# Designing a minibinder against a phage head-tail adaptor

The site on this phage head-tail adaptor posed a problem of mixed chemistry. Its strands displayed aromatic and aliphatic side chains, while its loops were rich in charged and polar groups. Burying nonpolar surface is generally favorable, but a polar group stripped of water needs a new partner, and an 82-residue helical minibinder had to manage both demands.

Target sequence: MGLRKQHTIRRFADGAYIKGRWQQGTETQTLVIAASVQPIRNDERENLPEGKRMGRAVKIYTDALLRVDDNMGDVLLWLGTEYRIIAQARFQMGIISHYRYYAVSEQP

Starting binder: SELERLLREIDDLRRRLPRMSEAEQRREARALRRQMQAWIERNPEGVDPARSRRYNAIMAGLPVEVQLAALEKTAKRLLRLQ

Structure prediction before any mutation:
Amino acid sequence: MGLRKQHTIRRFADGAYIKGRWQQGTETQTLVIAASVQPIRNDERENLPEGKRMGRAVKIYTDALLRVDDNMGDVLLWLGTEYRIIAQARFQMGIISHYRYYAVSEQP
Amino acid sequence: SELERLLREIDDLRRRLPRMSEAEQRREARALRRQMQAWIERNPEGVDPARSRRYNAIMAGLPVEVQLAALEKTAKRLLRLQ
Repeated sequence: MGLRKQHTIRRFADGAYIKGRWQQGTETQTLVIAASVQPIRNDERENLPEGKRMGRAVKIYTDALLRVDDNMGDVLLWLGTEYRIIAQARFQMGIISHYRYYAVSEQP
Repeated sequence: SELERLLREIDDLRRRLPRMSEAEQRREARALRRQMQAWIERNPEGVDPARSRRYNAIMAGLPVEVQLAALEKTAKRLLRLQ
């Protein structure tokens, strides 16, 4: 768990499927949170030829409540790349609860 | 519904995780991820199938409990859209 710094979170309205194409909702909020952001080590290359491209996910440690969803989850801006928060685990250390989120790059 | 069945299968797998090897856990999680993706391909109104396929590939490298949490969240959201 690394040192917490300020990071920008973008929050979006619900998206919709329109005329056979997915339409992302508009941004409704920008938040600043205290978090530790760490790249996820890429273990998938051990199993698949495509593993070389799998360095596009991060772990986020924070007390902030973030929207978790593969379509409409919050988006972290980190080092010039946007990461959508798609999963959450509750991380506990002693009697203190923290959230651990997993976010994936929006770029292909 | 198929989404309700999938949610029940996710719950069942969670209950069995402590008694399964890591390989067994990952194999069953992959099967559930494939079932969800197949459903999304047939019902694209609530999720972009191409983006879902990309996330599915990345999710394979995450802890199994995280994979199941993500699948559960998606299934519940899609069920509300029906």

All structures and effects on binding were computed, and none was tested by experiment. In each round, a script made substitutions in the binder, and the variant was compared with the parent sequence, the best design up to that point.

## Round 1

Arginine 51 was changed to lysine, tyrosine 55 to isoleucine and methionine 59 to leucine, all in helix 3. Arg51 had hydrogen-bonded to target Asp70 and Asn71, and Met59 had no steady partner. Tyr55 had rested on target Asp70, Ile86 and Val104 and hydrogen-bonded to Glu106.

The variant came out behind in the prediction and could not be placed reliably. Lost hydrogen bonds may have contributed.

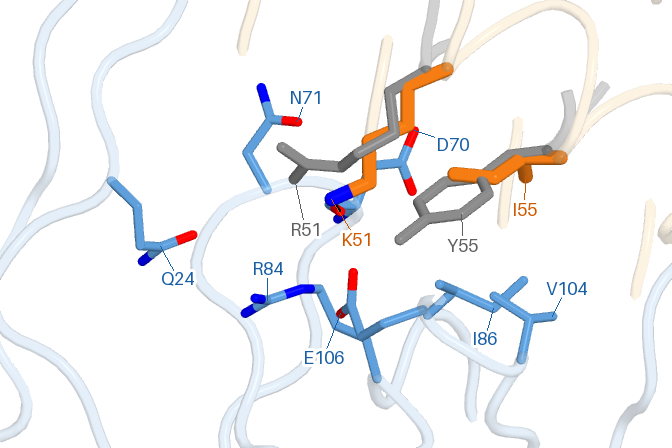
Binder arginine 51 to lysine and tyrosine 55 to isoleucine near target Asp70, Asn71 and Ile86, with old side chains gray, new ones orange and target residues blue. The close-ups each come from a single predicted structure, whose polar contacts are dashed; the text follows the consensus of the predictions, so the two can differ.

## Round 2

Valine 47, a loop residue that only grazed target Tyr17 and Asn71, was changed to histidine.

This was predicted to boost binding, and His47 entered the parent sequence. It lay against target Asp70 and Asn71 and hydrogen-bonded to Asp70. A polar ring probably suited this polar loop better than valine, whose side chain cannot form hydrogen bonds.

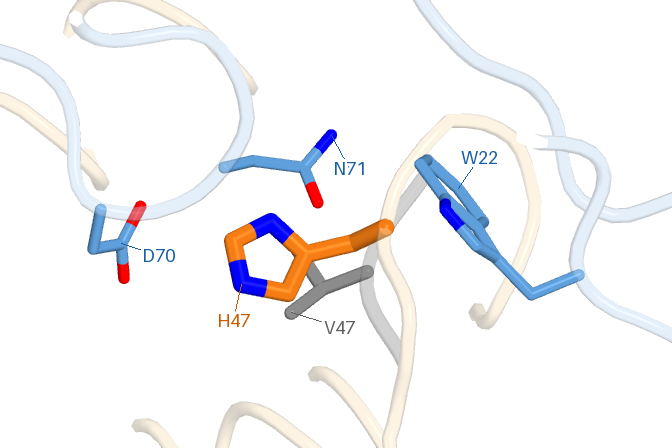
Binder valine 47 to histidine near target Trp22, Asp70 and Asn71.

## Round 3

Histidine 47 went to tyrosine, arginine 54 to histidine and glycine 61 to glutamine. His47 had engaged target Asp70 and Asn71, while Gly61 hardly met the target. Arg54, in helix 3, had hydrogen-bonded to the target backbone from Ser105 to Gln107 and paired with Glu106.

The set was predicted to be neutral and was not kept. Tyr47 preserved the Asp70 bond, suggesting that another polar ring could serve. His54 retained the Ser105 bond without the salt bridge.

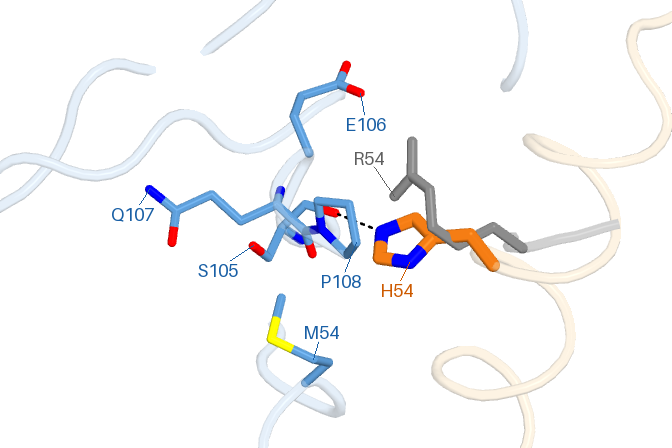
Binder arginine 54 to histidine near target Ser105, Glu106 and Pro108.

## Round 4

Proline 44 became alanine, arginine 51 lysine and leucine 62 alanine. The old residues had touched target Tyr17, Asn71 and Ile40, respectively.

The variant underperformed in silico and sat differently on the target. Ala44 and Lys51 had no steady partners, and Ala62 now met target Tyr17. Trimming two nonpolar contacts may have loosened the original arrangement.

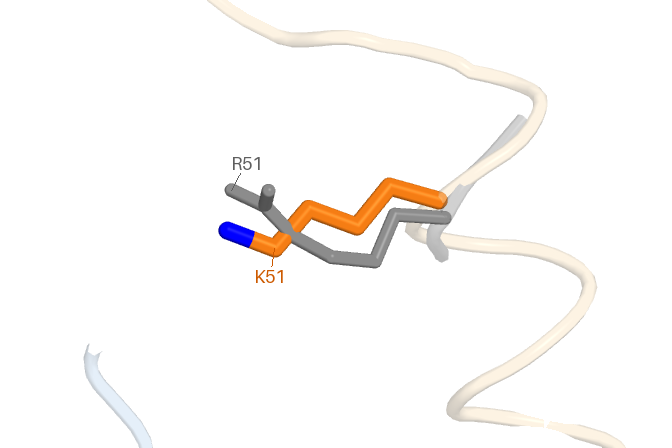
Binder arginine 51 to lysine, with the old binder overlaid on the new pose and no target residue close enough to draw.

## Round 5

Aspartate 48, a loop residue lying against target Trp22, was changed to tryptophan.

Binding was predicted to diminish sharply, and no dependable complex emerged. The large ring may not have fitted, or the binder's loop may have needed aspartate to hold its shape.

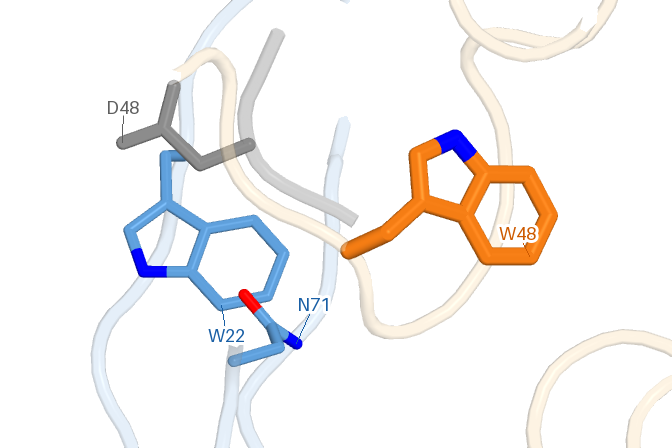
Binder aspartate 48 to tryptophan, overlaid on the parent's pose near target Trp22 and Asn71.

## Round 6

Alanine 57 went to glutamate, isoleucine 58 to methionine and valine 66 to isoleucine. Ala57 had no steady contact, Ile58 in helix 3 had touched target Arg56 and Val104, and Val66 in helix 4 had touched target Tyr102.

The combination was predicted to be deleterious. Met58 reached target Gly55, Val104 and Ser105, and Ile66 added target Ala89. A salt bridge between binder Arg26 and target Asp43 vanished while another formed elsewhere, so the contacts gave no clear explanation.

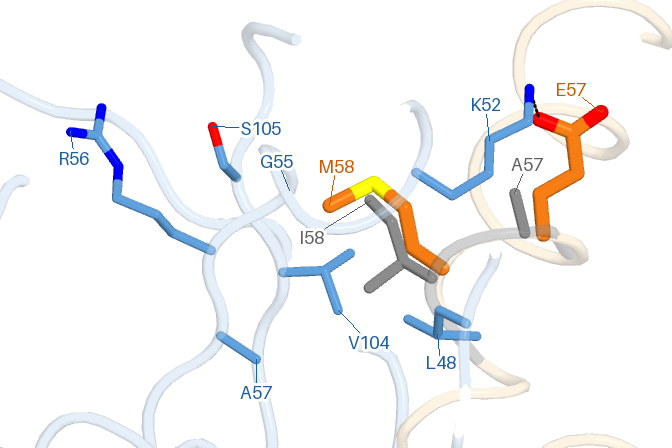
Binder isoleucine 58 to methionine and alanine 57 to glutamate near target Gly55, Arg56 and Val104.

## Round 7

Isoleucine 58, which leaned on target Arg56 and Val104, was changed to lysine.

The variant came out far behind in the prediction, with no trustworthy placement. A positive charge was probably unwelcome between a nonpolar valine and an arginine.

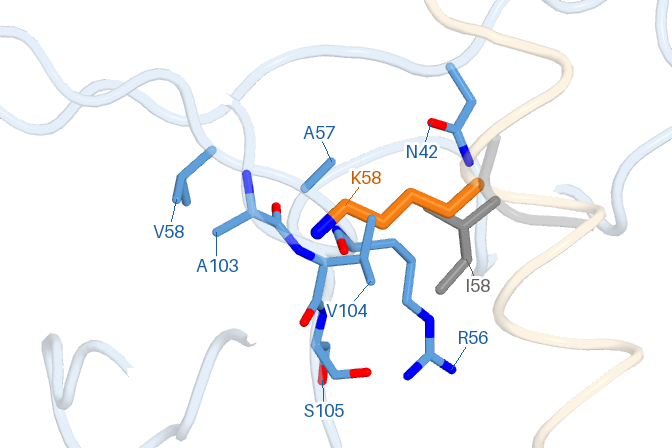
Binder isoleucine 58 to lysine, overlaid on the parent's pose near target Arg56 and Val104.

## Round 8

Proline 44 became alanine, alanine 60 valine and lysine 73 arginine. Pro44 had rested on target Tyr17, Ala60 had brushed target Glu46, and Lys73 in helix 4 had touched target Val68.

A large loss of binding was predicted, and the binder's position was uncertain. Removing proline may have relaxed the loop, although no substitution was isolated.

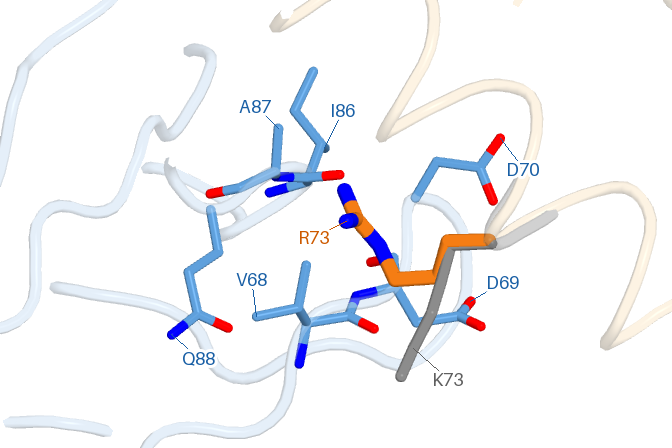
Binder lysine 73 to arginine, overlaid on the parent's pose near target Val68, Asp69 and Gln88.

## Round 9

Proline 44, the loop residue against target Tyr17, was changed to phenylalanine.

The variant badly underperformed in silico, yielding no reliable complex. Since both variants carrying alanine here had also lost ground, proline's backbone constraint may have mattered more than side-chain size.

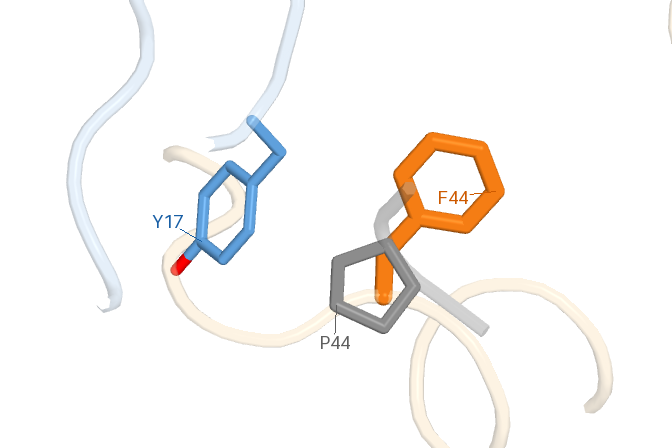
Binder proline 44 to phenylalanine, overlaid on the parent's pose near target Tyr17.

## Round 10

Aspartate 48 went to alanine, glutamate 65 to asparagine and alanine 70 to leucine. Asp48 had touched target Trp22. In helix 4, Glu65 had paired with target Arg90, and Ala70 had skimmed target Ile86 and Ala87.

The set was predicted to be strongly deleterious, and its placement was unresolved. A lost salt bridge, crowding by leucine or a disturbed loop could each have contributed.

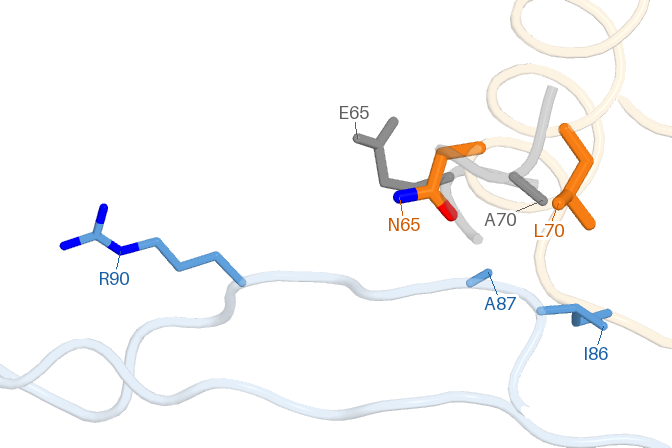
Binder alanine 70 to leucine and glutamate 65 to asparagine near target Ile86, Ala87 and Arg90.

## Round 11

In helix 3, proline 49 became glycine, arginine 51 isoleucine and isoleucine 58 serine. Pro49 had grazed target Tyr17, Arg51 had hydrogen-bonded to target Asn71, and Ile58 had touched target Arg56 and Val104.

Predicted binding diminished greatly, with no convincing arrangement. Serine offered little nonpolar surface for Val104, and glycine may have loosened the helix.

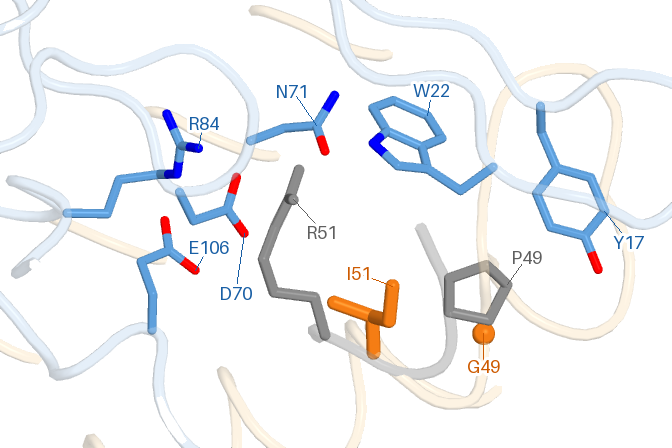
Binder arginine 51 to isoleucine and proline 49 to glycine, overlaid on the parent's pose near target Tyr17, Asp70 and Asn71.

## Round 12

Arginine 33 went to glutamine, glutamate 45 to aspartate and arginine 54 to methionine. Arg33 had no steady partner, Glu45 had brushed target Tyr17, and Arg54 had bonded to target Ser105, Glu106 and Gln107.

The variant fell well behind in the prediction and could not be positioned with certainty. Unlike histidine in round 3, methionine could not donate a side-chain hydrogen bond, which may have mattered.

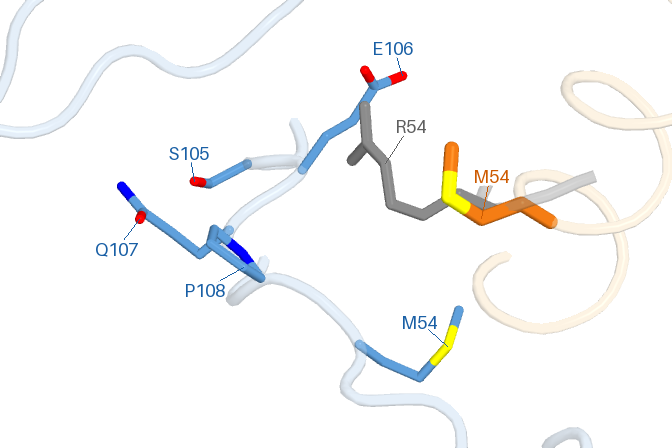
Binder arginine 54 to methionine near target Ser105, Glu106 and Gln107.

## Round 13

Methionine 36 became glutamine, isoleucine 58 valine and leucine 62 phenylalanine. Met36 had no steady contact, Ile58 had touched target Arg56 and Val104, and Leu62, in a loop, had touched target Ile40.

The variant outperformed the parent sequence in silico and replaced it. Gln36 remained unengaged, and Val58 kept the old partners. Phe62 spread across target Ile40, Ala57, Ile86, Tyr102 and Val104, and binder Pro63 now met Tyr102. Fuller coverage of this hydrophobic patch was the likeliest reason, though phenylalanine was not introduced alone.

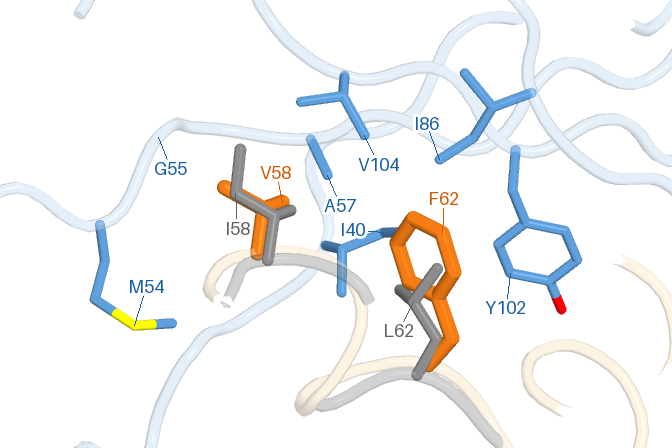
Binder leucine 62 to phenylalanine and isoleucine 58 to valine near target Ile40, Ile86, Tyr102 and Val104.

## Round 14

Phenylalanine 62, seated among target Ile40, Ala57, Ile86, Tyr102 and Val104, was changed to lysine.

This was predicted to be highly deleterious, leaving no credible complex. Lysine probably lost the ring's packing while bringing a charge into nonpolar surroundings.

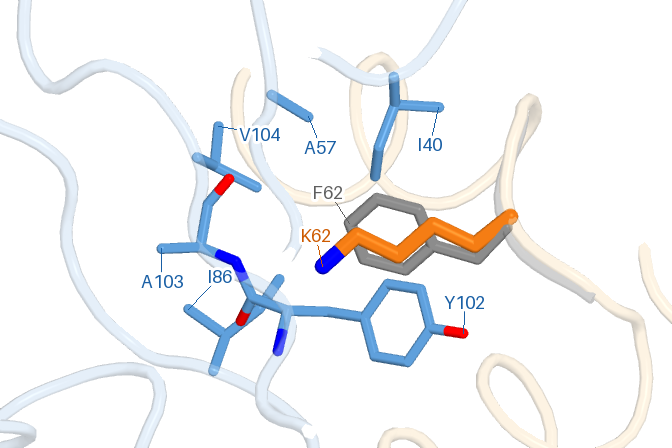
Binder phenylalanine 62 to lysine, overlaid on the parent's pose near target Ile40, Ile86 and Tyr102.

## Round 15

Tyrosine 55 went to lysine, proline 63 to leucine and arginine 77 to histidine. Tyr55 had contacted target Asp70, Ile86, Val104 and Glu106, and Pro63 had touched target Tyr102. Arg77, in helix 4, had paired with target Asp69 and Asp70.

The variant underperformed severely in silico, with no assured placement. It had given up both an aromatic ring and a charge facing acidic residues, and either loss could have been costly.

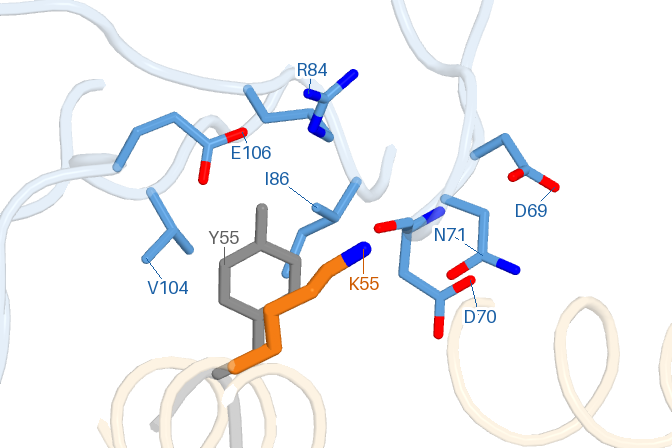
Binder tyrosine 55 to lysine, overlaid on the parent's pose near target Asp70, Ile86 and Glu106.

## Round 16

Arginine 51 became proline, serine 52 alanine and lysine 73 arginine. Arg51 had hydrogen-bonded to target Asp70 and Asn71 but lay near the like charge of target Arg84. Ser52 had no steady partner, and Lys73 had touched target Val68 and Asp69.

The set was predicted to be beneficial and became the parent sequence. Pro51 and Ala52 barely met the target, while Arg73 hydrogen-bonded to target Gln88. Binder His47 and Asp48 gained hydrogen bonds to target Asn71, as did the Pro44 backbone to target Trp22. Relieved repulsion or a better-seated loop may have helped, but credit could not be divided.

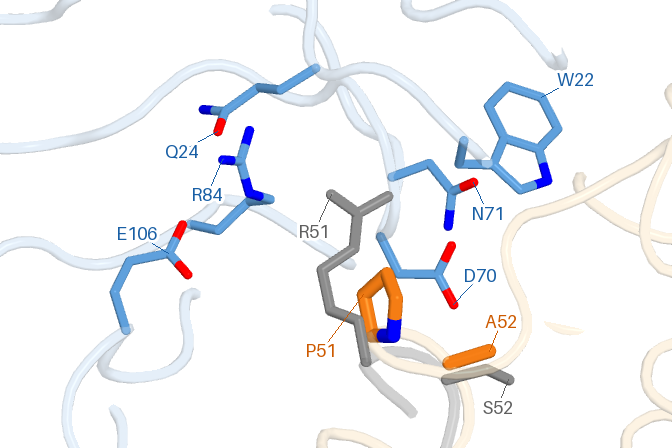
Binder arginine 51 to proline and serine 52 to alanine near target Asp70, Asn71 and Arg84.

## Round 17

Tyrosine 55 was changed to arginine. It had lain against target Asp70, Arg84, Ile86 and Val104 and hydrogen-bonded to Glu106.

The substitution was predicted to diminish binding greatly. Arg55 still touched Asp70, Ile86 and Val104 but lost Arg84 and the Glu106 bond. Binder Pro44 and His47 also lost their bonds to target Trp22 and Asp70, respectively. Together with the isoleucine and lysine variants, this suggested a need for tyrosine's combination of ring and hydroxyl.

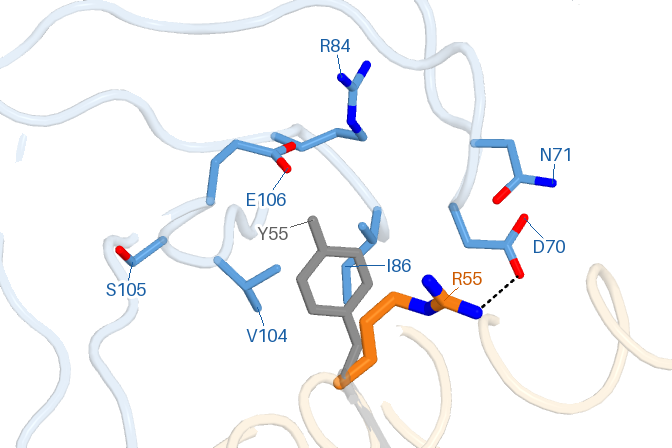
Binder tyrosine 55 to arginine near target Asp70, Arg84, Ile86 and Glu106.

## Round 18

Arginine 14 went to glutamate, glycine 46 to methionine and proline 51 to tyrosine. Arg14, in helix 1, had lain against the like-charged target Arg90. Gly46 had skimmed target Trp22, and Pro51 target Asp70 and Asn71.

The variant came out far behind in the prediction, without a dependable placement. Added bulk in and beside the loop may have outweighed any benefit from reversing the charge.

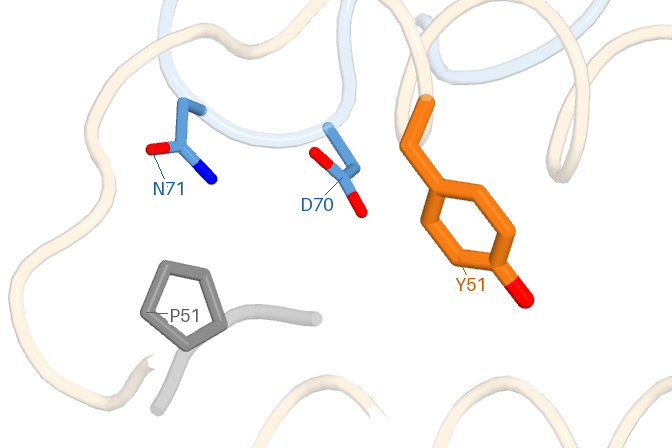
Binder proline 51 to tyrosine, overlaid on the parent's pose near target Asp70 and Asn71.

## Round 19

Histidine 47 became valine, proline 51 lysine and phenylalanine 62 leucine. His47 had hydrogen-bonded to target Asp70 and Asn71, which Pro51 only grazed. Phe62 had covered target Ile40, Ala57, Ile86, Ala87 and Tyr102.

The combination was predicted to be very deleterious and gave no reliable complex. Losing both the polar bonds and the aromatic packing probably contributed.

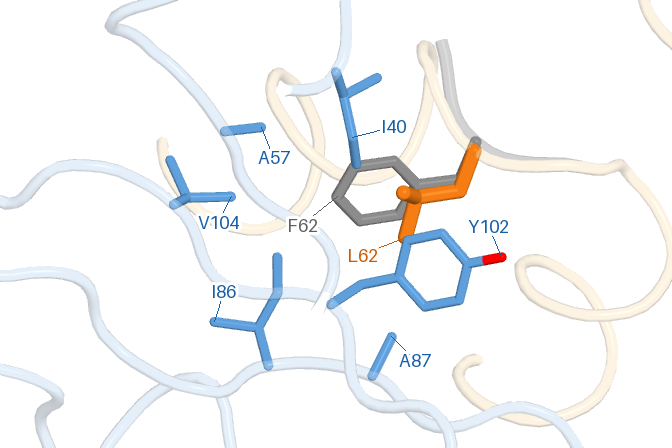
Binder phenylalanine 62 to leucine, overlaid on the parent's pose near target Ile40, Ile86 and Tyr102.

## What the predictions favored

The best design came from round 16 and far outperformed the starting binder in silico, with a confidently modeled interface. It carried the substitutions Gln36, His47, Pro51, Ala52, Val58, Phe62 and Arg73.

Final binder: SELERLLREIDDLRRRLPRMSEAEQRREARALRRQQQAWIERNPEGHDPAPARRYNAVMAGFPVEVQLAALERTAKRLLRLQ

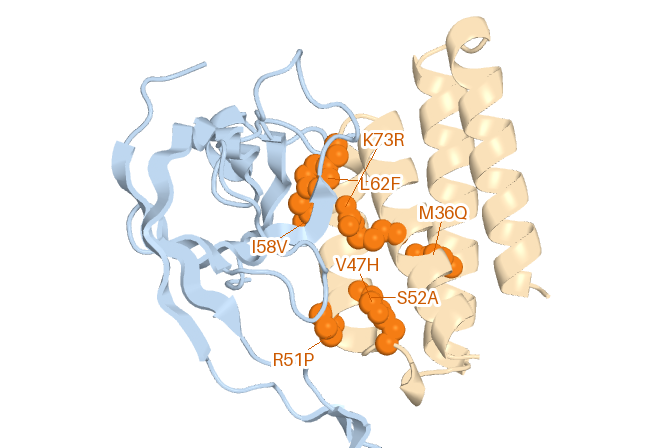
The final complex, with the target pale blue, the binder pale orange and side chains that differ from the start as orange spheres.

On the target's hydrophobic strands, the predictions favored an aromatic ring at binder position 62, a branched nonpolar residue at 58 against Val104, and tyrosine at 55, spanning Ile86 and Glu106. Binder Pro63 and Val66 added packing on target Tyr102.

At the target's polar loop, they favored a hydrogen-bonding ring at binder position 47 facing Asp70 and Asn71, with binder Pro44 and Asp48 preserved beside target Trp22. Binder Arg77 paired with target Asp69, and binder Arg73 reached target Gln88, although neither arginine was tested alone. Nor was binder Pro51, which removed a positive charge near target Arg84.

The clearest things to avoid, according to the predictions, were positive charges at binder positions 55, 58 and 62, and bulky aromatic rings at 44 and 48.